The target was the anti-sigma factor antagonist from the Terrabacteria group.

Target sequence: MEFGEQDAGTYMTLAPEGRLNLISAPPLKARVDDLVREGRTRVVVDLGAVDHIDSSGLGALVGGLKAARQAGGDLRIARAGEQVRAVLKLTNLDRILVPYRTVEEAGHDW

Starting antibody Fv, each chain numbered sequentially: VH: QVQLVQSGAEVKKPGASVKVSCKASGYTFTSFQIHWVRQAPGQGLEWMGYIWPKDGETKYNEKFKGKATMTSDTSASTAYMELSSLRSDDTAVYYCARFLDPYDPYFAYWGQGTTVTVSS VL: DIVMTQSPSTLSASVGDRVTITCKASQSVAFLLAWYQQKPGKAPKLLISDATDLQSGVPSRFSGSGSGTEFTLTISSLQPDDFATYFCQQHLMLPYTFGQGTKLEIK

The two are predicted to dock like this:
């Protein structure tokens, strides 16, 4: 799975597309791990082009969040669509993965 | 230190109601959800739902919708769970529990349990 | 609901034995799995979080492994204090669900 990346100076943005599932989640998690290892511990995942997430996609986001926080940073999500927001609410994950309206809002205090 | 202290054992007849309390101390009560877990005699554990004291939001396991009602009193740092229309198969130990911290969703803190016995 | 299936249901073992308990999930829970120990009349005690992370104060003879749908709890050398019931629990999806438990008894 290929996804866009943007260096916003104080944080990195990753923009996956389509479905976050068993196939597409591992590359996303691996890229977050690499960024953290490189010292880029502040990450925004732009979900604006993601139309579906399952348990594997959720695992990657939570795993990335934990990796970033363990390194003193954070992982935030932005532009989540209706399906993604519903899944976050149904899983009790919206308490730790707050879906920001825009990427800029997600990075506003970085 | 985080503590969750529950109300004492209850013996009830079928058709009655019971309200179990869980008094929290050692942390900011409104910052964490309080979860409820039941354990029937000799059985495993079942997650029943949670309440978030900051705004009163609740989520219920579908199995317990209509049976359990979760509330809280922020001035008393206490969560409550009321069970209505009790039946003999509601006999169980009921626990309140809290996550370790906001980012680790594992039940690190448990109340001592409240035994509810429903018998005629 | 995600069904968590533990095996065995009951395990008889002697002090010093190596013991392995298995937990299977009906769908992937990634690494969001906990192991609890429960002694009679007591609340469960969290042993392992995130499938492998040993909680503070838990003896190093306890270890966890696995991800996705299959997980194991291993006790490398049983001690008298370890005879209890063990539960796995997934924390990825609501409703949170527990395995049925494994009762570890002295032989």
């Amino acid at each position: 799975m290929e996804f866009g990346e943007q260096d916003a100076g104080t944080y990195m943005t990753l923009a996956p597309e389509g479905r976050l599932n068993l196939i597409s989640a591992p590359p996303l998690k691996a890229r977050v791990d690499d960024l953290v290892r490189e010292g880029r511990t502040r990450v925004v995942v732009d979900l604006g082009a993601v139309d579906h997430i399952d348990s594997s996609g959720l695992g990657a986001l939570v795993g990335g969040l934990k990796a970033a926080r363990q390194a003193g940073g954070d992982l935030r999500i932005a532009r989540a669509g209706e399906q993604v927001r519903a899944v976050l609410k149904l899983t009790n994950l919206d308490r730790i993965l707050v879906p920001y309206r825009t990427v800029e809002e997600a990075g506003h205090d970085w | 230190q985080v503590q969750l202290v529950q109300s004492g054992a209850e013996v009830k007849k079928p058709g009655a109601s019971v309200k179990v309390s869980c008094k929290a101390s050692g942390y900011t009560f409104t910052s964490f959800q309080i979860h409820w877990v039941r354990q029937a005699p000799g059985q495993g554990l079942e997650w029943m739902g949670y309440i978030w004291p900051k705004d009163g939001e609740t989520k219920y396991n579908e199995k317990f919708k209509g049976k359990a009602t979760m509330t809280s009193d922020t001035s008393a740092s206490t969560a409550y769970m009321e069970l209505s229309s009790l039946r003999s198969d509601d006999t169980a130990v009921y626990y309140c529990a809290r996550f370790l911290d906001p980012y680790d969703p594992y039940f690190a803190y448990w109340g001592q349990g409240t035994t509810v016995t429903v018998s005629s | 609901d995600i069904v968590m299936t533990q095996s065995p249901s009951t395990l008889s073992a002697s002090v010093g034995d190596r013991v392995t308990i298995t937990c299977k999930a009906s769908q992937s829970v990634a690494f969001l799995l906990a192991w609890y120990q429960q002694k009679p009349g007591k609340a469960p005690k969290l042993l392992i979080s995130d499938a492998t992370d040993l909680q503070s104060g838990v003896p190093s003879r306890f270890s966890g492994s696995g991800s996705g749908t299959e997980f194991t709890l291993t006790i490398s050398s049983l001690q008298p204090d370890d005879f209890a019931t063990y539960f796995c629990q997934q924390h990825l999806m609501l409703p949170y669900t527990f395995g049925q438990g494994t009762k570890l008894e002295i032989k």

All structures and binding outcomes here are predictions drawn from modeled interfaces, not measurements.

## Mutant 1

VL F31→M ranked far worse than the starting design, which remained the baseline. In CDR-L1, the phenylalanine had lain against V62, G63 and K66 of a target helix; with methionine, the antibody could not be placed reliably. A flat ring probably suited the shallow surface at the glycine better than a flexible chain did.

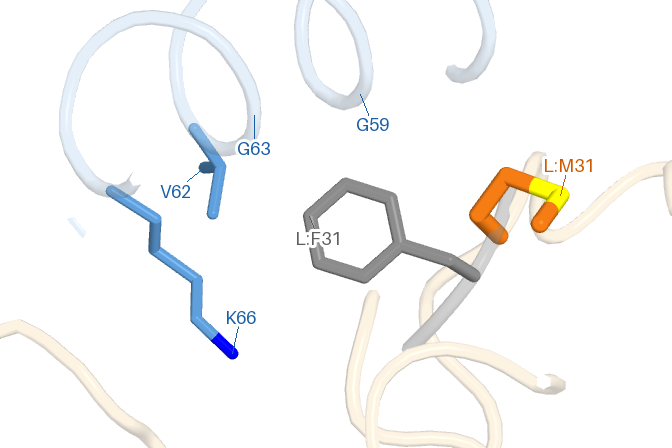
VL F31→M, old side chain gray and new orange, with target G59, V62, G63 and K66 in blue. The close-ups each come from a single predicted structure, whose polar contacts are dashed; only those that persist from model to model count as bonds in the text.

## Mutant 2

With VH Y103→W + VH P105→A + VL F31→W, predicted affinity fell. In CDR-H3, the tyrosine had contacted target L65, R69 and I96 and hydrogen-bonded to R69; tryptophan, lacking the hydroxyl, only rested on K66 and R69. VH A105 made no lasting contact, and VL W31 traded the old helix patch for target G59. Either larger ring may have fitted poorly.

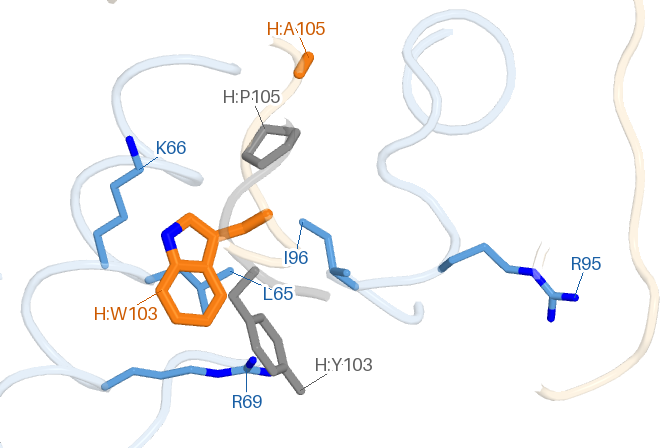
VH Y103→W + VH P105→A, with target L65, K66, R69, R95 and I96.

## Mutant 3

VL L32→P was a far poorer predicted binder. The leucine had met target V62, and the mutant yielded no dependable complex. Proline may have both removed that hydrophobic contact and distorted the CDR-L1 backbone.

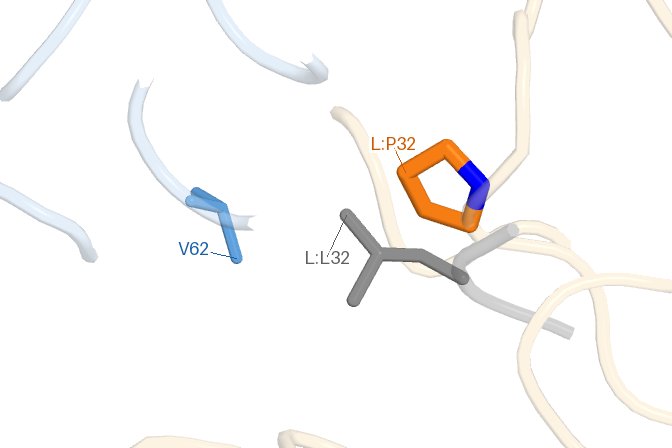
VL L32→P beside target V62.

## Mutant 4

Predicted binding was much weaker after VH Q33→E. This CDR-H1 glutamine had hydrogen-bonded to target N92, whereas the mutant's binding mode was uncertain. Glutamate has a similar shape, but its charged side chain cannot donate a hydrogen bond, which probably made it a poor partner here.

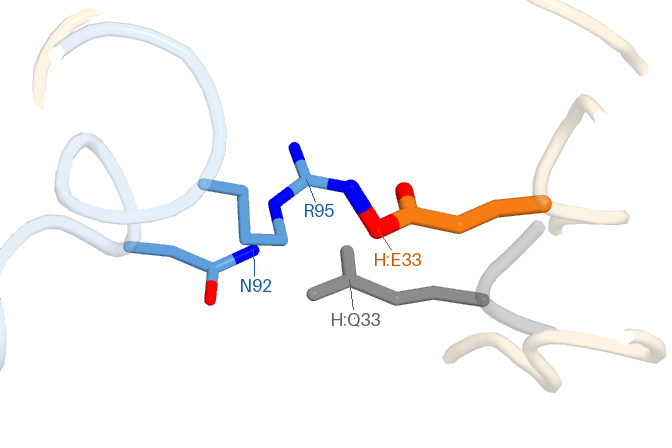
VH Q33→E with target N92 and R95.

## Mutant 5

VH W52→D + VH P105→I + VL H91→Y ranked better and became the baseline. In CDR-H2, tryptophan packing against target R95 gave way to a salt bridge with it. VH residue 105 now grazed target L93 instead of R95, while VL residue 91 had no persistent contact in either form. Charge pairing was a plausible contributor, as was altered loop packing, but no mutation was tested alone.

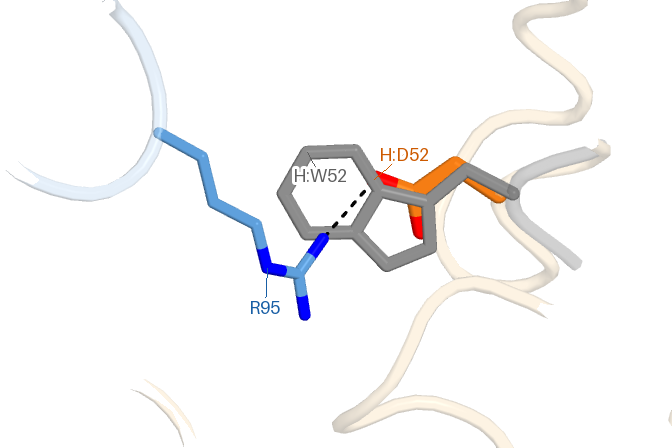
VH W52→D beside target R95.

## Mutant 6

Predicted affinity fell sharply with VH Q33→K. The baseline glutamine had bonded to target N92 and leaned on R95; lysine gave no trustworthy arrangement. Repulsion by R95 was possible, but since glutamate had also fared badly, the site more likely preferred a neutral amide to either charge.

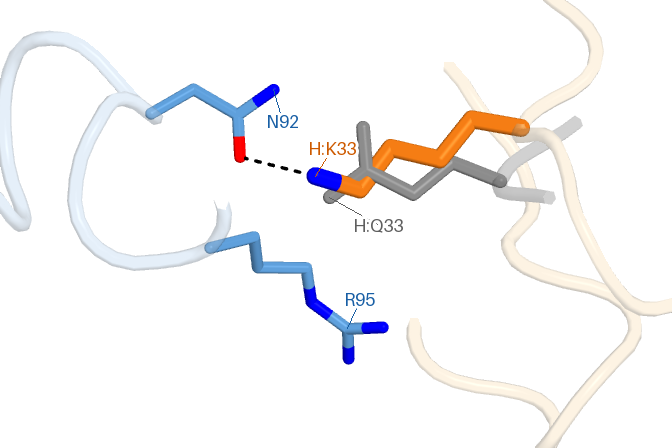
VH Q33→K with target N92 and R95.

## Mutant 7

VH S31→D + VH D52→N + VL M93→E was far inferior by the score. Previously, VH S31 had brushed target R95, VH D52 had paired with its charge, and VL M93 in CDR-L3 had rested on target T91. The new contacts could not be assigned with confidence. Burying a charge in place of methionine may have been costly, although the other mutations could have contributed.

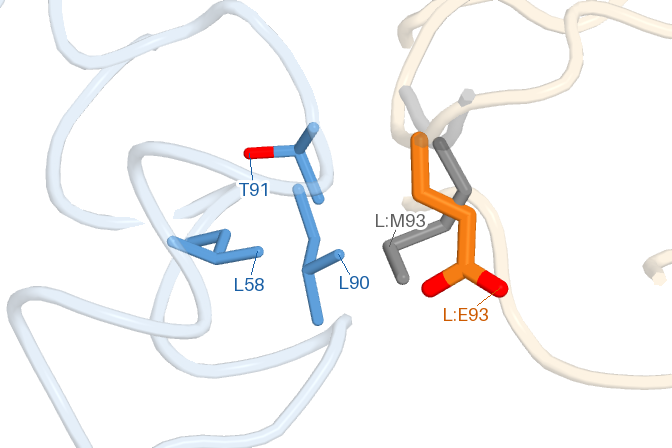
VL M93→E with target L58, L90 and T91.

## Mutant 8

VL L94→V made predicted binding much weaker. Leucine had fitted against target L90, T91 and N92, with a main-chain hydrogen bond to L90. Valine still touched L90 and T91 but lost N92 and that bond. VH K59 also released the backbone of target K89, although VH E57 gained a salt bridge to that lysine. The shorter, β-branched side chain apparently unsettled the fit where the target helix became a loop.

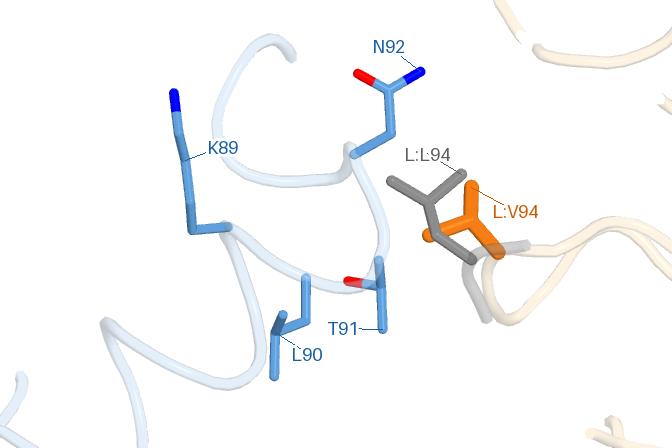
VL L94→V with target K89, L90, T91 and N92.

## Mutant 9

VH Y106→E ranked worse than the baseline. Old and new residues alike only skimmed target K66, so the added charge found no salt bridge. VH D52 lost its pairing with target R95 and VH Y103 left target I96, while VH F99 and P102 gained contacts with R95. The tyrosine may have mattered mainly for the shape of CDR-H3.

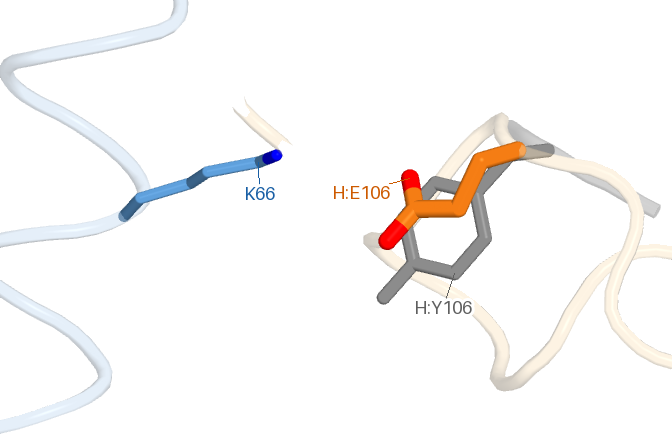
VH Y106→E beside target K66.

## Mutant 10

VH Q33→W + VL F31→H + VL L92→S produced a much poorer predicted binder. The antibody shifted, and VH W33 lay on target A86, K89 and L90 instead of bonding to N92. VL residue 31 left target V62, G63 and K66, and VL residue 92 left S55 and L58, for glancing contacts with R19 and E82, respectively. Added bulk and lost hydrophobic surface could each have driven the move.

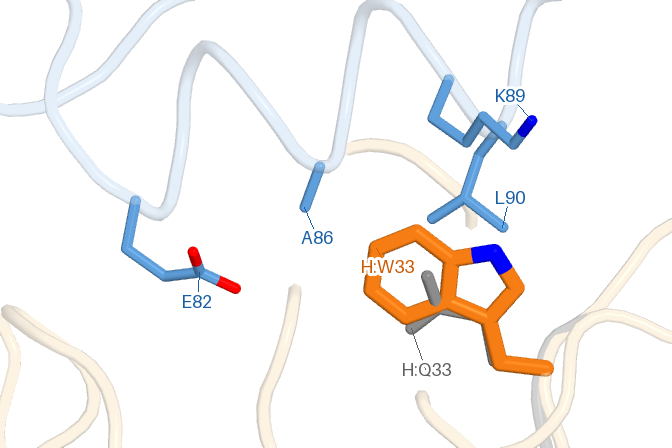
VH Q33→W with target E82, A86, K89 and L90, the old binder superposed on the new pose.

## Mutant 11

With VH D52→Y + VL D50→W + VL M93→Q, predicted affinity dropped steeply. No convincing complex emerged. VH D52 and VL D50, in CDR-L2, had formed salt bridges with target R95 and K66, respectively, and VL M93 had contacted target T91. Bulky rings in place of both acids probably matched these basic residues poorly, though the polar glutamine may have shared the blame.

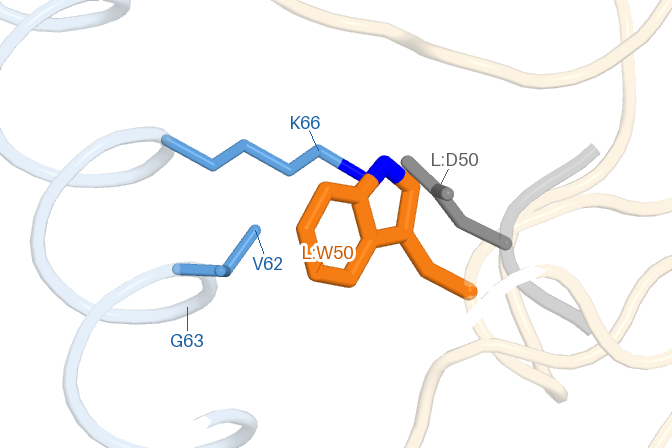
VL D50→W with target V62, G63 and K66.

## Mutant 12

VH D52→N + VH Y103→K + VL S28→D proved inferior by the score. VH N52 lost the salt bridge to target R95, and VL D28 the backbone hydrogen bond to target S55. Where tyrosine had engaged target R69 and I96, VH K103 put a positive charge near R69, a likely source of repulsion. The main-chain bond from VL L94 to target L90 also disappeared.

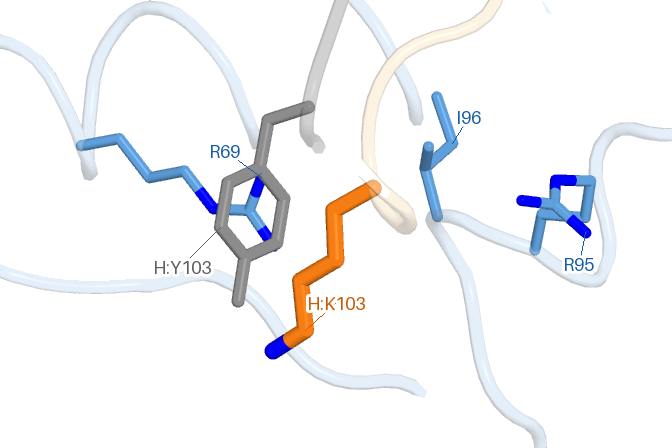
VH Y103→K with target R69, R95 and I96.

## Mutant 13

Predicted affinity rose with VL L33→F, which joined the baseline. Neither side chain at this CDR-L1 position held contact with the target, and the salt bridge from VH D52 to target R95 was lost. The contacts did not explain the gain; firmer packing within the antibody was one possibility.

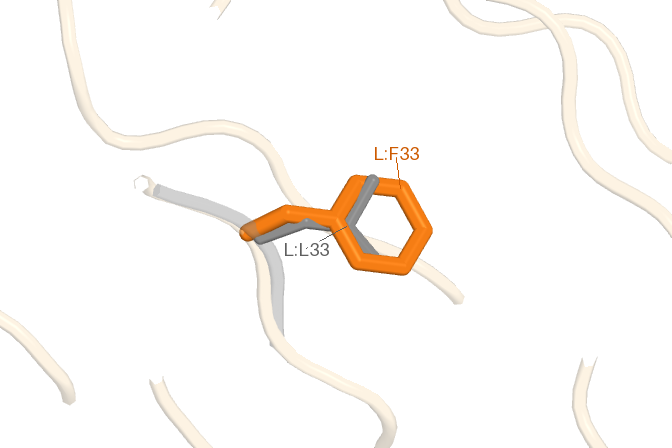
VL L33→F, with no target residue near enough to be drawn.

## Mutant 14

VH Q33→E + VL L94→A + VL Y96→W ranked far worse. All the replaced residues had converged on target N92, glutamine and tyrosine through hydrogen bonds and leucine through packing. The mutant had no well-defined placement, consistent with disruption of that site, although VH Q33→E alone had been similarly damaging in the starting design.

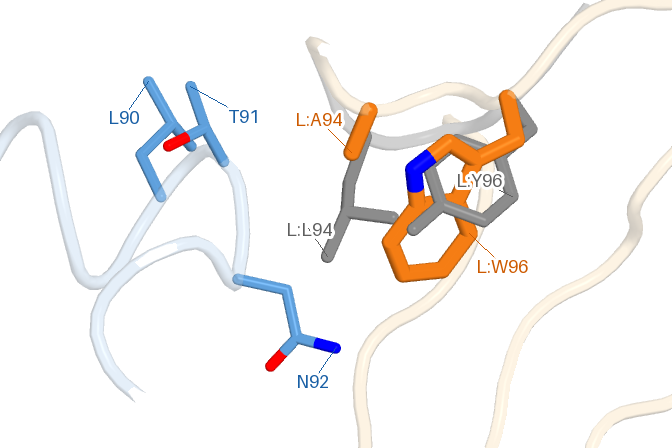
VL L94→A + VL Y96→W, with target L90, T91 and N92.

## Mutant 15

VH P102→Y was a better predicted binder and was retained. This CDR-H3 position kept its backbone hydrogen bond to target R95, while the tyrosine added a bond to the R95 main chain and settled against I96. Neighboring VH Y103 regained target L65. A hydroxyl-bearing ring seemed well suited to a loop offering both exposed backbone and a hydrophobic side chain.

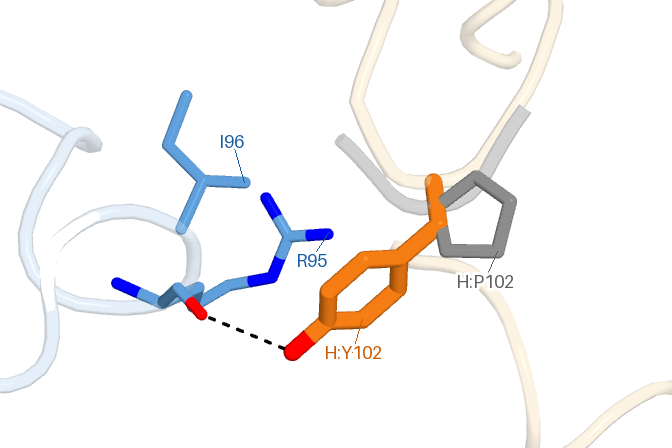
VH P102→Y with target R95 and I96.

## The final design and the target's preferences

Mutant 15 was the best overall and ranked far better than the start. It carried VH W52→D + VH P102→Y + VH P105→I + VL L33→F + VL H91→Y, and its interface was modeled with confidence.

Final sequence: VH: QVQLVQSGAEVKKPGASVKVSCKASGYTFTSFQIHWVRQAPGQGLEWMGYIDPKDGETKYNEKFKGKATMTSDTSASTAYMELSSLRSDDTAVYYCARFLDYYDIYFAYWGQGTTVTVSS VL: DIVMTQSPSTLSASVGDRVTITCKASQSVAFLFAWYQQKPGKAPKLLISDATDLQSGVPSRFSGSGSGTEFTLTISSLQPDDFATYFCQQYLMLPYTFGQGTKLEIK

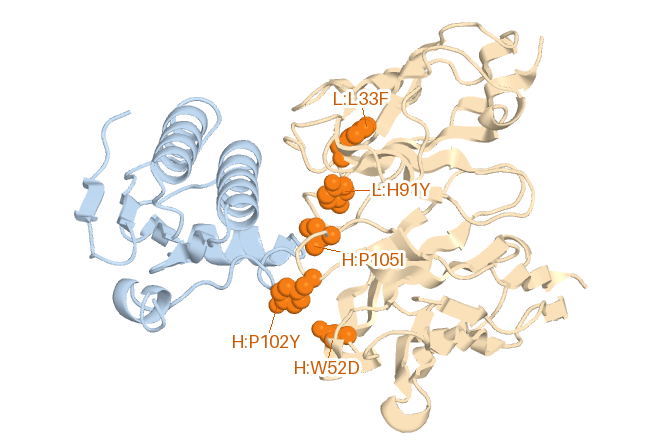
The whole final complex, target pale blue and binder pale orange, with side chains that differ from the start as orange spheres.

The predictions favored a binder that surrounded target N92 with neutral hydrogen-bonding groups at VH Q33 and VL Y96 and a leucine at VL 94. Hydrophobic VL F31, L32 and L92 covered the target helix from S55 to G63, and VL M93 met target L90 and T91. Acidic VL D50 and D53 paired with target K66, while tyrosines at VH 102 and 103 together engaged target L65, R69, R95 and I96. A salt bridge from VH D52 to target R95 appeared dispensable.

The clearest things to avoid, by prediction, were either charge at VH 33, methionine at VL 31, proline at VL 32, valine at VL 94 and, less severely, glutamate at VH 106. Lysine at VH 103 and polar residues at VL 92 or 93 also looked unfavorable, but were seen only alongside other mutations.